Side-chain replacements in an antibody Fv modelled against a DUF971 protein

The target was a DUF971 domain-containing protein from a Chloroflexota bacterium, possibly a single domain of it: MMEITWEDGTRSTYSGEQLRWACPCAECRGEAGMAGRLSRVKSLSDAELKIRDVTLVGQYALQIAFESGHATGIYTFSLLRHLMT

The starting Fv, numbered sequentially along each chain, was: VH: DVQLQESGPSLVKPSQTLSLTCSVTGDSVSRRAWSWIRKFPGNRLEYMGYVNAKDYTDYNPSLKSRISITRDTSKNQYYLDLNSVTTEDTATYYCANGLTDYWGQGTLVTVSA VL: DIVLTQSPATLSVTPGNSVSLSCRASQSILNMLHWYQQKSHESPRLLIKYASSRASGIPSRFRGRGRGTRFRLSINSVETEDFGMYFCQQLFGDPWTFGGGTKLEIK

Computed backbone of the complex, before any changes:
Amino acid sequence: MMEITWEDGTRSTYSGEQLRWACPCAECRGEAGMAGRLSRVKSLSDAELKIRDVTLVGQYALQIAFESGHATGIYTFSLLRHLMT
Amino acid sequence: DVQLQESGPSLVKPSQTLSLTCSVTGDSVSRRAWSWIRKFPGNRLEYMGYVNAKDYTDYNPSLKSRISITRDTSKNQYYLDLNSVTTEDTATYYCANGLTDYWGQGTLVTVSA
Amino acid sequence: DIVLTQSPATLSVTPGNSVSLSCRASQSILNMLHWYQQKSHESPRLLIKYASSRASGIPSRFRGRGRGTRFRLSINSVETEDFGMYFCQQLFGDPWTFGGGTKLEIK
């Protein structure tokens, strides 16, 4: 699970499952006519859903690595604000 | 399946407040972000802003002094208020979910004296 | 604001032929770009998510590609129901913005 404290003091939490199914990267979404992994499967393994590490990208996004080794997702803070539950 | 339906006046006079309602079925307004988008004559689309599940709002800077997006989770609705309208606010107004996968049918609002 | 420039503004095509529509961003937006179709008197319909992923129910003749600043939507063997407006939208930075659209019309 990942938690963000925003500048306005708001706190948001994100599960690994939520973040993985929302991953915008080309491997998950597909490219050049090839179906992405998330469109080919109905479920993912525990390792694919478990967050390993979170890295800041510039001042605009987070890179999120999962225990499976998947780390190509770049989540903008705009996207993370929209994904709050 | 998520469905969104806009309702409100089709004619508003200049300087008044334009108020629209979006009724949501098939999903809970409390659980996600919800957006308003408008399409001007001439096919220009403008993302107006959103309210998210934590009641956080973000508005297009071009509208920030005039716009308010609010929600009523007990009615499963969210709302647009746009103050001090002019004829330049004439557009078709759409509600949509936060990532804009699902859109309402749109409602044309004309601002005219 | 991030500006999306769509070209051409109008594209006339005979059904059965293939077309490619362009969307160019004023800065890199990674793959954070959606494509929409809008027919007269209808709401926008999501076609492509994240530059290249077809939305549910979208026919395989629609294909998206691109990354960074240059994006294309291809429609192979255009059908009569494909005529209408096409818009790109960036989801990289606030405010989210749309391109000016390409009108696809029958030749």

All structures and binding outcomes described here were predicted by computation, and none was measured in an assay.

The first trial, light-chain M32Y in CDR-L1, was predicted to stabilize the complex. Methionine had touched only target L79. Tyrosine kept that contact, reached P24 and T76, and hydrogen-bonded to the backbone of I74 and T76. Its ring and hydroxyl appeared well suited to a site where nonpolar surface lay beside the polar backbone of a strand. This variant became the parent sequence, the best design so far and the basis for further replacements.

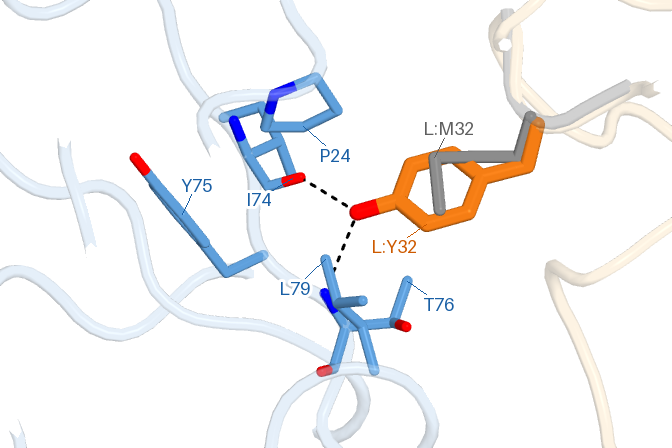
Light-chain M32Y with target P24, I74, Y75, T76 and L79, showing the old side chain in gray, the new one in orange and target residues in blue. In every panel, a dashed line is a polar contact in that particular model; some don't hold up in repeat predictions, and the text doesn't count them.

With heavy-chain Y50E in CDR-H2, predicted binding was weaker. Tyrosine had rested against H82 in a target helix. Glutamate still touched H82 and hydrogen-bonded to it, but heavy-chain Y47 lost its own bond to that histidine. Exchanging one bond for another probably did not repay the loss of a ring and the cost of burying a charge. The tyrosine was kept.

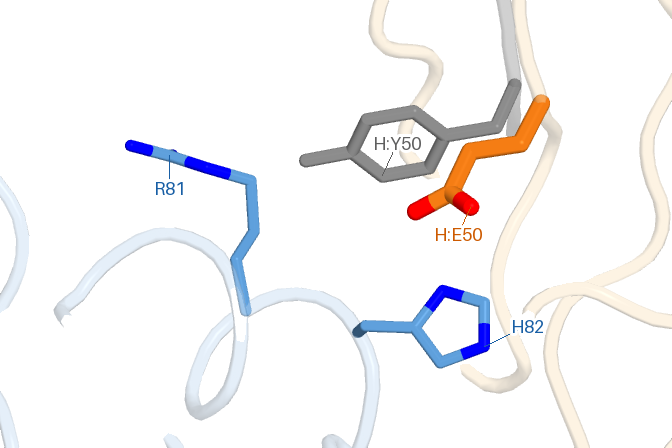
Heavy-chain Y50E with target R81 and H82.

Light-chain Y32L was predicted to destabilize the complex. Leucine touched only target P24, giving up the contacts with T76 and L79 and the backbone hydrogen bonds. Hydrophobicity alone seemed insufficient here, and the parent sequence was unchanged.

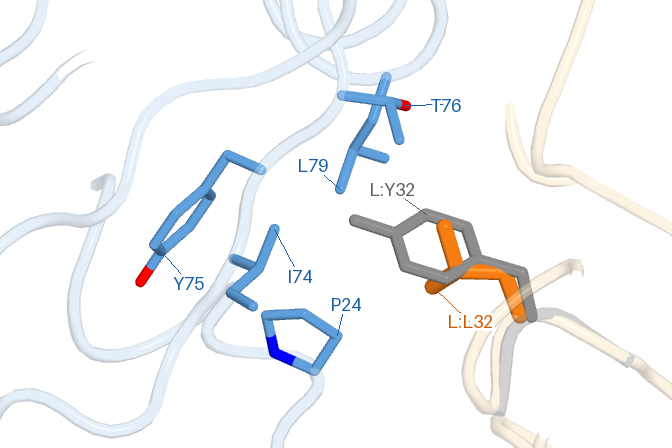
Light-chain Y32L with target P24, I74, Y75, T76 and L79.

Light-chain Y50W/W96Y, in CDR-L2 and CDR-L3, gave stronger predicted binding. The larger ring of W50 retained target P24 and R29 and extended to L79. Like the tryptophan before it, Y96 bonded to S78 and lay against H82, but it also hydrogen-bonded to H82. Heavy-chain Y47 lost its bond to H82 and heavy-chain N52 its contact with M84, while light-chain K49 no longer lay near the similarly charged R29. The gain could not be assigned to either replacement, and both entered the parent sequence.

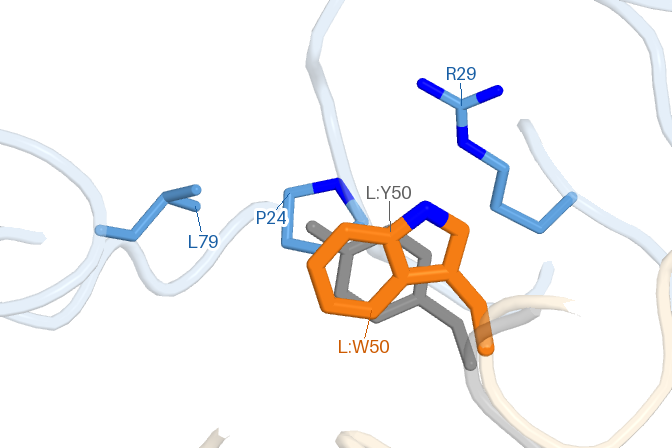
Light-chain Y50W with target P24, R29 and L79.

For light-chain S52I/D94Y, in CDR-L2 and CDR-L3, predicted binding was much weaker. Isoleucine lay against target G30 and E31 but could not reproduce the serine's hydrogen bond to the G30 backbone. Tyrosine only grazed S78, to which aspartate had bonded. Losing these polar contacts plausibly outweighed a new bond from the backbone of heavy-chain G98 to H82. Neither replacement was retained.

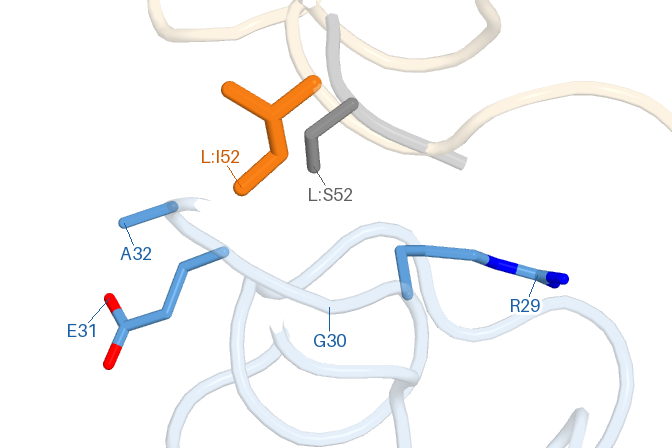
Light-chain S52I with target R29, G30, E31 and A32.

Light-chain Y32V was predicted to destabilize the complex greatly and was discarded. Valine kept none of the tyrosine's contacts and formed no persistent ones of its own, although heavy-chain G98 again bonded to target H82. Shorter than leucine, it apparently could not span the gap to the target.

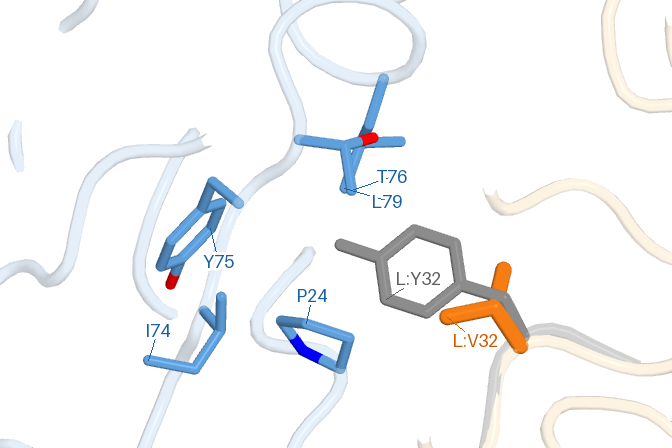
Light-chain Y32V with target P24, I74, Y75, T76 and L79.

Heavy-chain N52W in CDR-H2 made predicted binding far weaker. Asparagine had hydrogen-bonded to the backbone of target R81, whereas the variant could not be placed reliably on the target. The indole may have been too bulky for that close polar approach, but no dependable contacts were available to confirm this. N52 stayed.

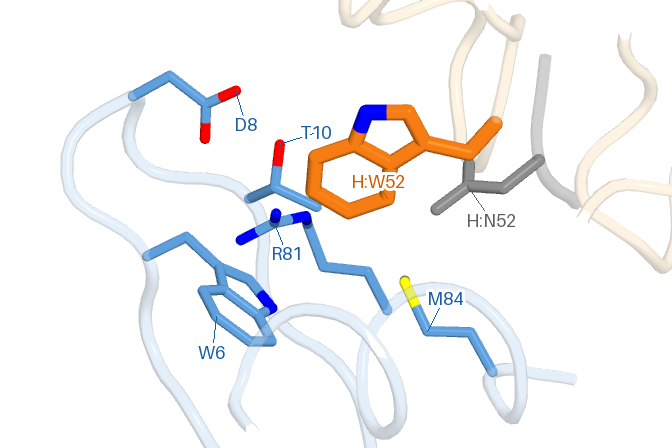
Heavy-chain N52W with target W6, D8, T10, R81 and M84.

The CDR-L2 pair light-chain S52T/S53A was predicted to stabilize the complex. Threonine preserved the hydrogen bond to the target G30 backbone and added contact with E31, while alanine lay against R29 as serine had. Keeping a hydroxyl at position 52 while adding a methyl group may have helped, though neither replacement was tested alone. Both were carried forward.

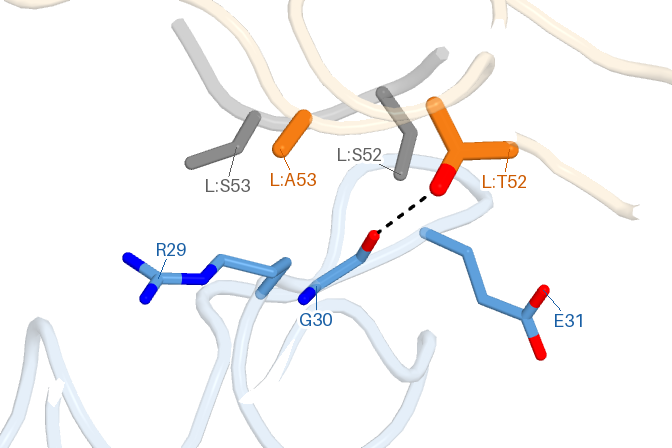
Light-chain S52T/S53A with target R29, G30 and E31.

Light-chain Y32F/Y96W weakened predicted binding and was set aside. Phenylalanine kept the contacts with target P24, T76 and L79 but, lacking a hydroxyl, lost the backbone bonds. W96 still bonded to S78 but only rested against H82. Heavy-chain Y47 regained its bond to H82, heavy-chain L99 shifted from H82 to L79, and light-chain K49 again approached R29. The result was consistent with a useful hydroxyl at position 32, without isolating it.

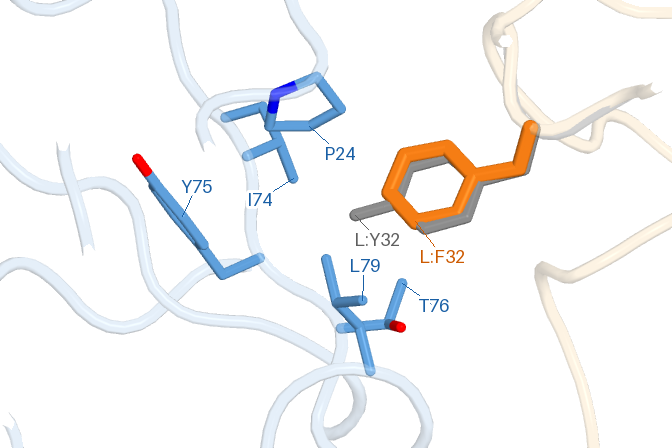
Light-chain Y32F with target P24, I74, Y75, T76 and L79.

When heavy-chain N52F was combined with light-chain Y32L, predicted binding was far weaker. Both original residues had hydrogen-bonded to target backbone, which neither new side chain could do, and the model gave no trustworthy arrangement of the complex. Y32L had already been unfavorable alone, so the share due to N52F was uncertain. The parent sequence stood.

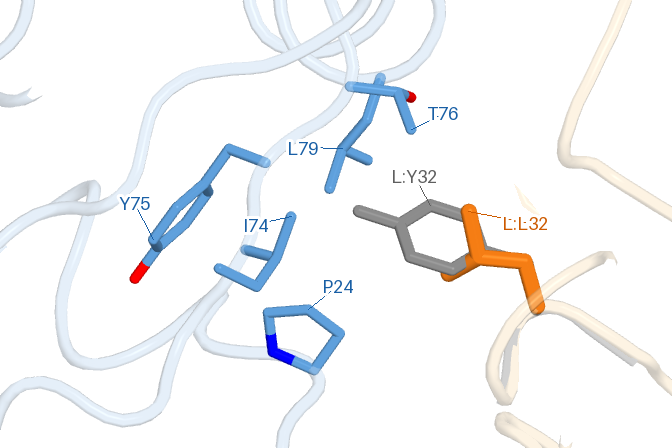
Light-chain Y32L, laid onto the earlier design's pose, with target P24, I74, Y75, T76 and L79.

Heavy-chain Y56S in CDR-H2, together with light-chain Y96V, was predicted to destabilize the complex. Serine gave up the ring's contact with target R81 and merely brushed T10, while valine lost the bonds to S78 and H82. Heavy-chain Y47 bonded to H82, heavy-chain L99 reached L79, and light-chain K49 came near R29. Either replacement could have caused the decline, and both were dropped.

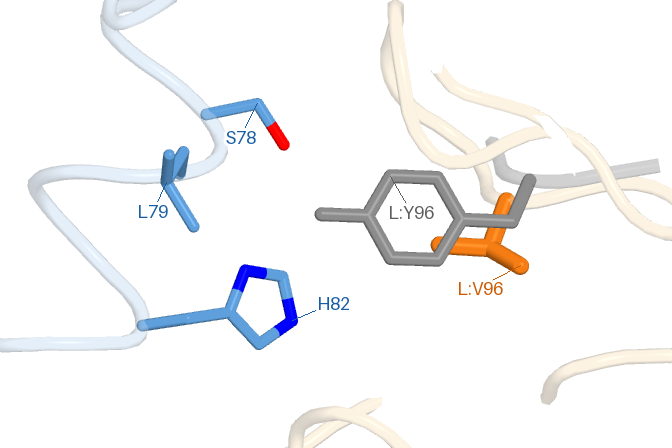
Light-chain Y96V with target S78, L79 and H82.

Predicted binding was also weaker with heavy-chain L99W in CDR-H3. Leucine had touched target H82. Tryptophan touched both H82 and L79, and heavy-chain K54 gained contact with T85. These added contacts did not explain the outcome, and leucine was kept.

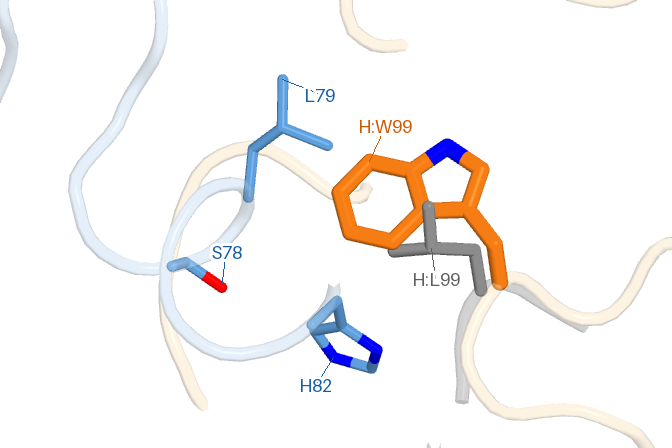
Heavy-chain L99W with target S78, L79 and H82.

Heavy-chain N52Q was predicted to destabilize the complex. The longer amide kept the bond to the target R81 backbone, added bonds to the backbone of H82 and M84, and lay against M84. Heavy-chain K54 left M84 and bonded to the R11 backbone. The extra bonds gave no obvious reason for a decline, but all the larger residues tried here had fared poorly, suggesting limited room. Asparagine remained.

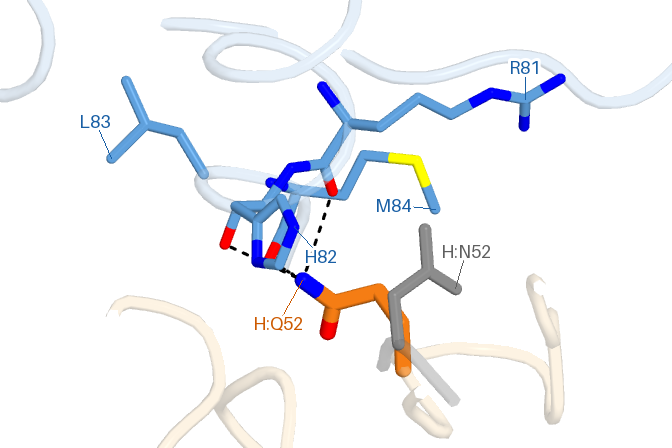
Heavy-chain N52Q with target R81, H82, L83 and M84.

Light-chain R54F in CDR-L2 left predicted binding essentially unchanged. Arginine had only skimmed G33 in a target loop, whereas phenylalanine settled against it, as did light-chain R63. A peripheral glycine probably offered too little surface to matter, and the replacement was not adopted.

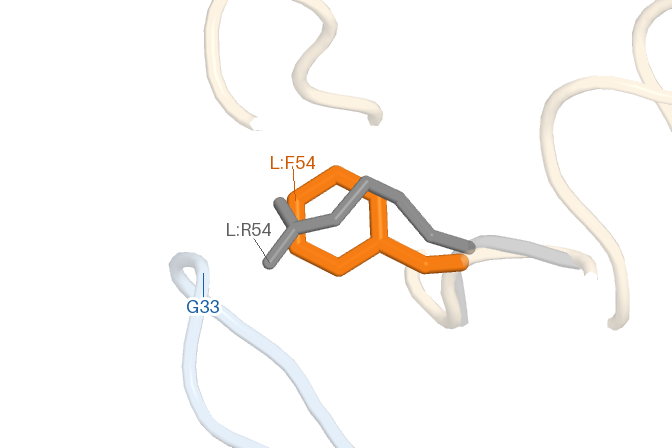
Light-chain R54F with target G33.

Light-chain L30W/F92I, in CDR-L1 and CDR-L3, produced much weaker predicted binding. Tryptophan kept the leucine's contact with target I74 and reached V57 and A61. Isoleucine, however, lost Y60 and scarcely met T76, both of which the phenylalanine ring had covered. Losing this aromatic contact was a plausible cause, although a poor fit of W30 could not be excluded. Both were rejected.

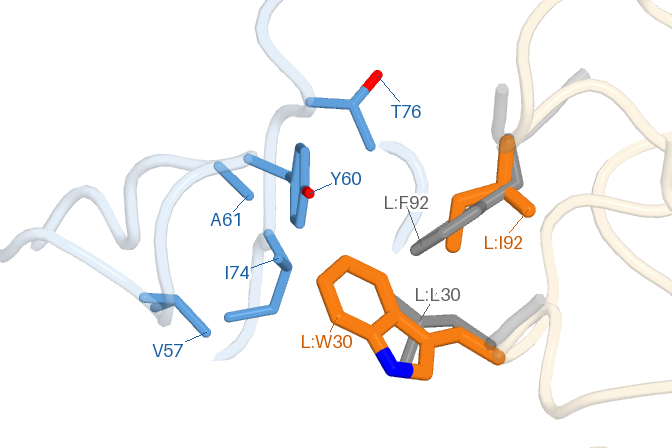
Light-chain L30W/F92I with target V57, Y60, A61, I74 and T76.

Light-chain Y96G was predicted to stabilize the complex. Glycine made no lasting target contact, surrendering the bonds to S78 and H82. Elsewhere, the heavy-chain G98 backbone bonded to H82, heavy-chain L99 reached L79, and the light-chain F92 backbone bonded to T76. Removing the side chain may have let the surrounding loops settle more closely, something valine, tried only alongside heavy-chain Y56S, may not have allowed. The G98 and L99 contacts had also appeared in poorer variants, so they were not a sufficient explanation. G96 joined the parent sequence.

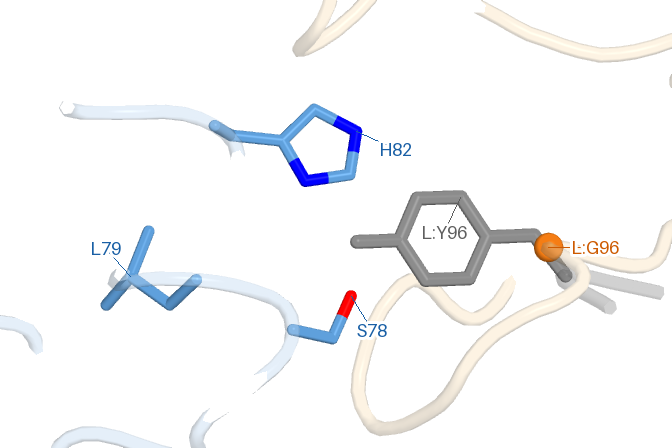
Light-chain Y96G with target S78, L79 and H82.

With heavy-chain Y56Q/L99S, predicted binding was far weaker. Tyrosine had lain against target R81, and leucine against L79 and H82, but the variant's position on the target was too uncertain to assign contacts. Smaller polar residues probably removed useful packing surface at one or both sites. Neither was kept.

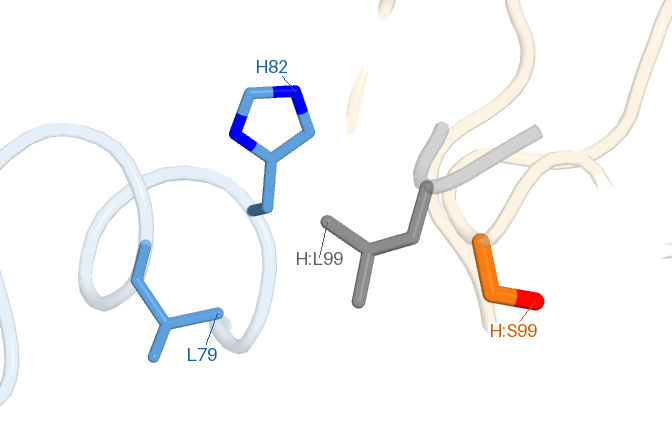
Heavy-chain L99S, laid onto the earlier design's pose, with target L79 and H82.

Heavy-chain Y56R with light-chain L30T was predicted to destabilize the complex. Arginine formed a salt bridge with target D8 and still touched R81, but placed its positive charge beside that of R81. Threonine lost the leucine's contact with I74. Heavy-chain Y47 bonded to H82, and light-chain D94 formed a salt bridge with R81. Repulsion, lost hydrophobic contact or both may have outweighed these gains, and the parent sequence was retained.

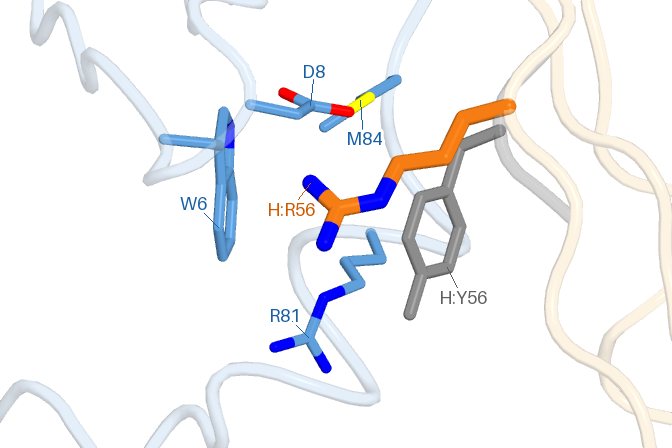
Heavy-chain Y56R with target W6, D8, R81 and M84.

The best design overall carried light-chain M32Y/Y50W/S52T/S53A/W96G and an unchanged heavy chain. Its interface was modelled with confidence, and its predicted binding was far stronger than that of the starting Fv.

Its sequence was: VH: DVQLQESGPSLVKPSQTLSLTCSVTGDSVSRRAWSWIRKFPGNRLEYMGYVNAKDYTDYNPSLKSRISITRDTSKNQYYLDLNSVTTEDTATYYCANGLTDYWGQGTLVTVSA VL: DIVLTQSPATLSVTPGNSVSLSCRASQSILNYLHWYQQKSHESPRLLIKWATARASGIPSRFRGRGRGTRFRLSINSVETEDFGMYFCQQLFGDPGTFGGGTKLEIK

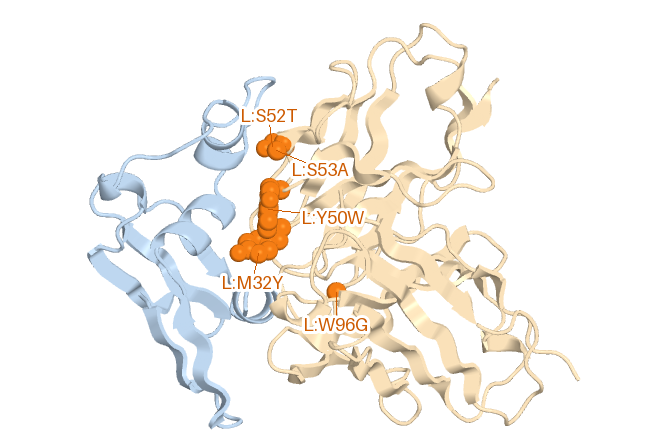
The final complex, with the target in pale blue, the binder in pale orange and side chains that differ from the start as orange spheres.

The predictions favored aromatic cover for the target surface formed by P24, T76 and L79. Light-chain Y32 had the clearest support, combining a ring with a hydroxyl able to reach the strand backbone. Light-chain W50 over P24, R29 and L79, F92 over Y60 and T76, and L30 against I74 extended this cover, although their evidence came from paired replacements. Paired trials likewise favored small light-chain residues along target R29 to E31, with a hydroxyl at position 52, and retention of light-chain D94 beside S78.

Around target R81 and H82, the predictions favored heavy-chain Y50 and L99 for packing, the short amide of N52 for backbone bonding and, less certainly, the ring of Y56, with glycine at light-chain position 96. They disfavored aliphatic residues at light-chain position 32, glutamate at heavy-chain position 50, and larger side chains at heavy-chain positions 52 and 99, even when these added contacts.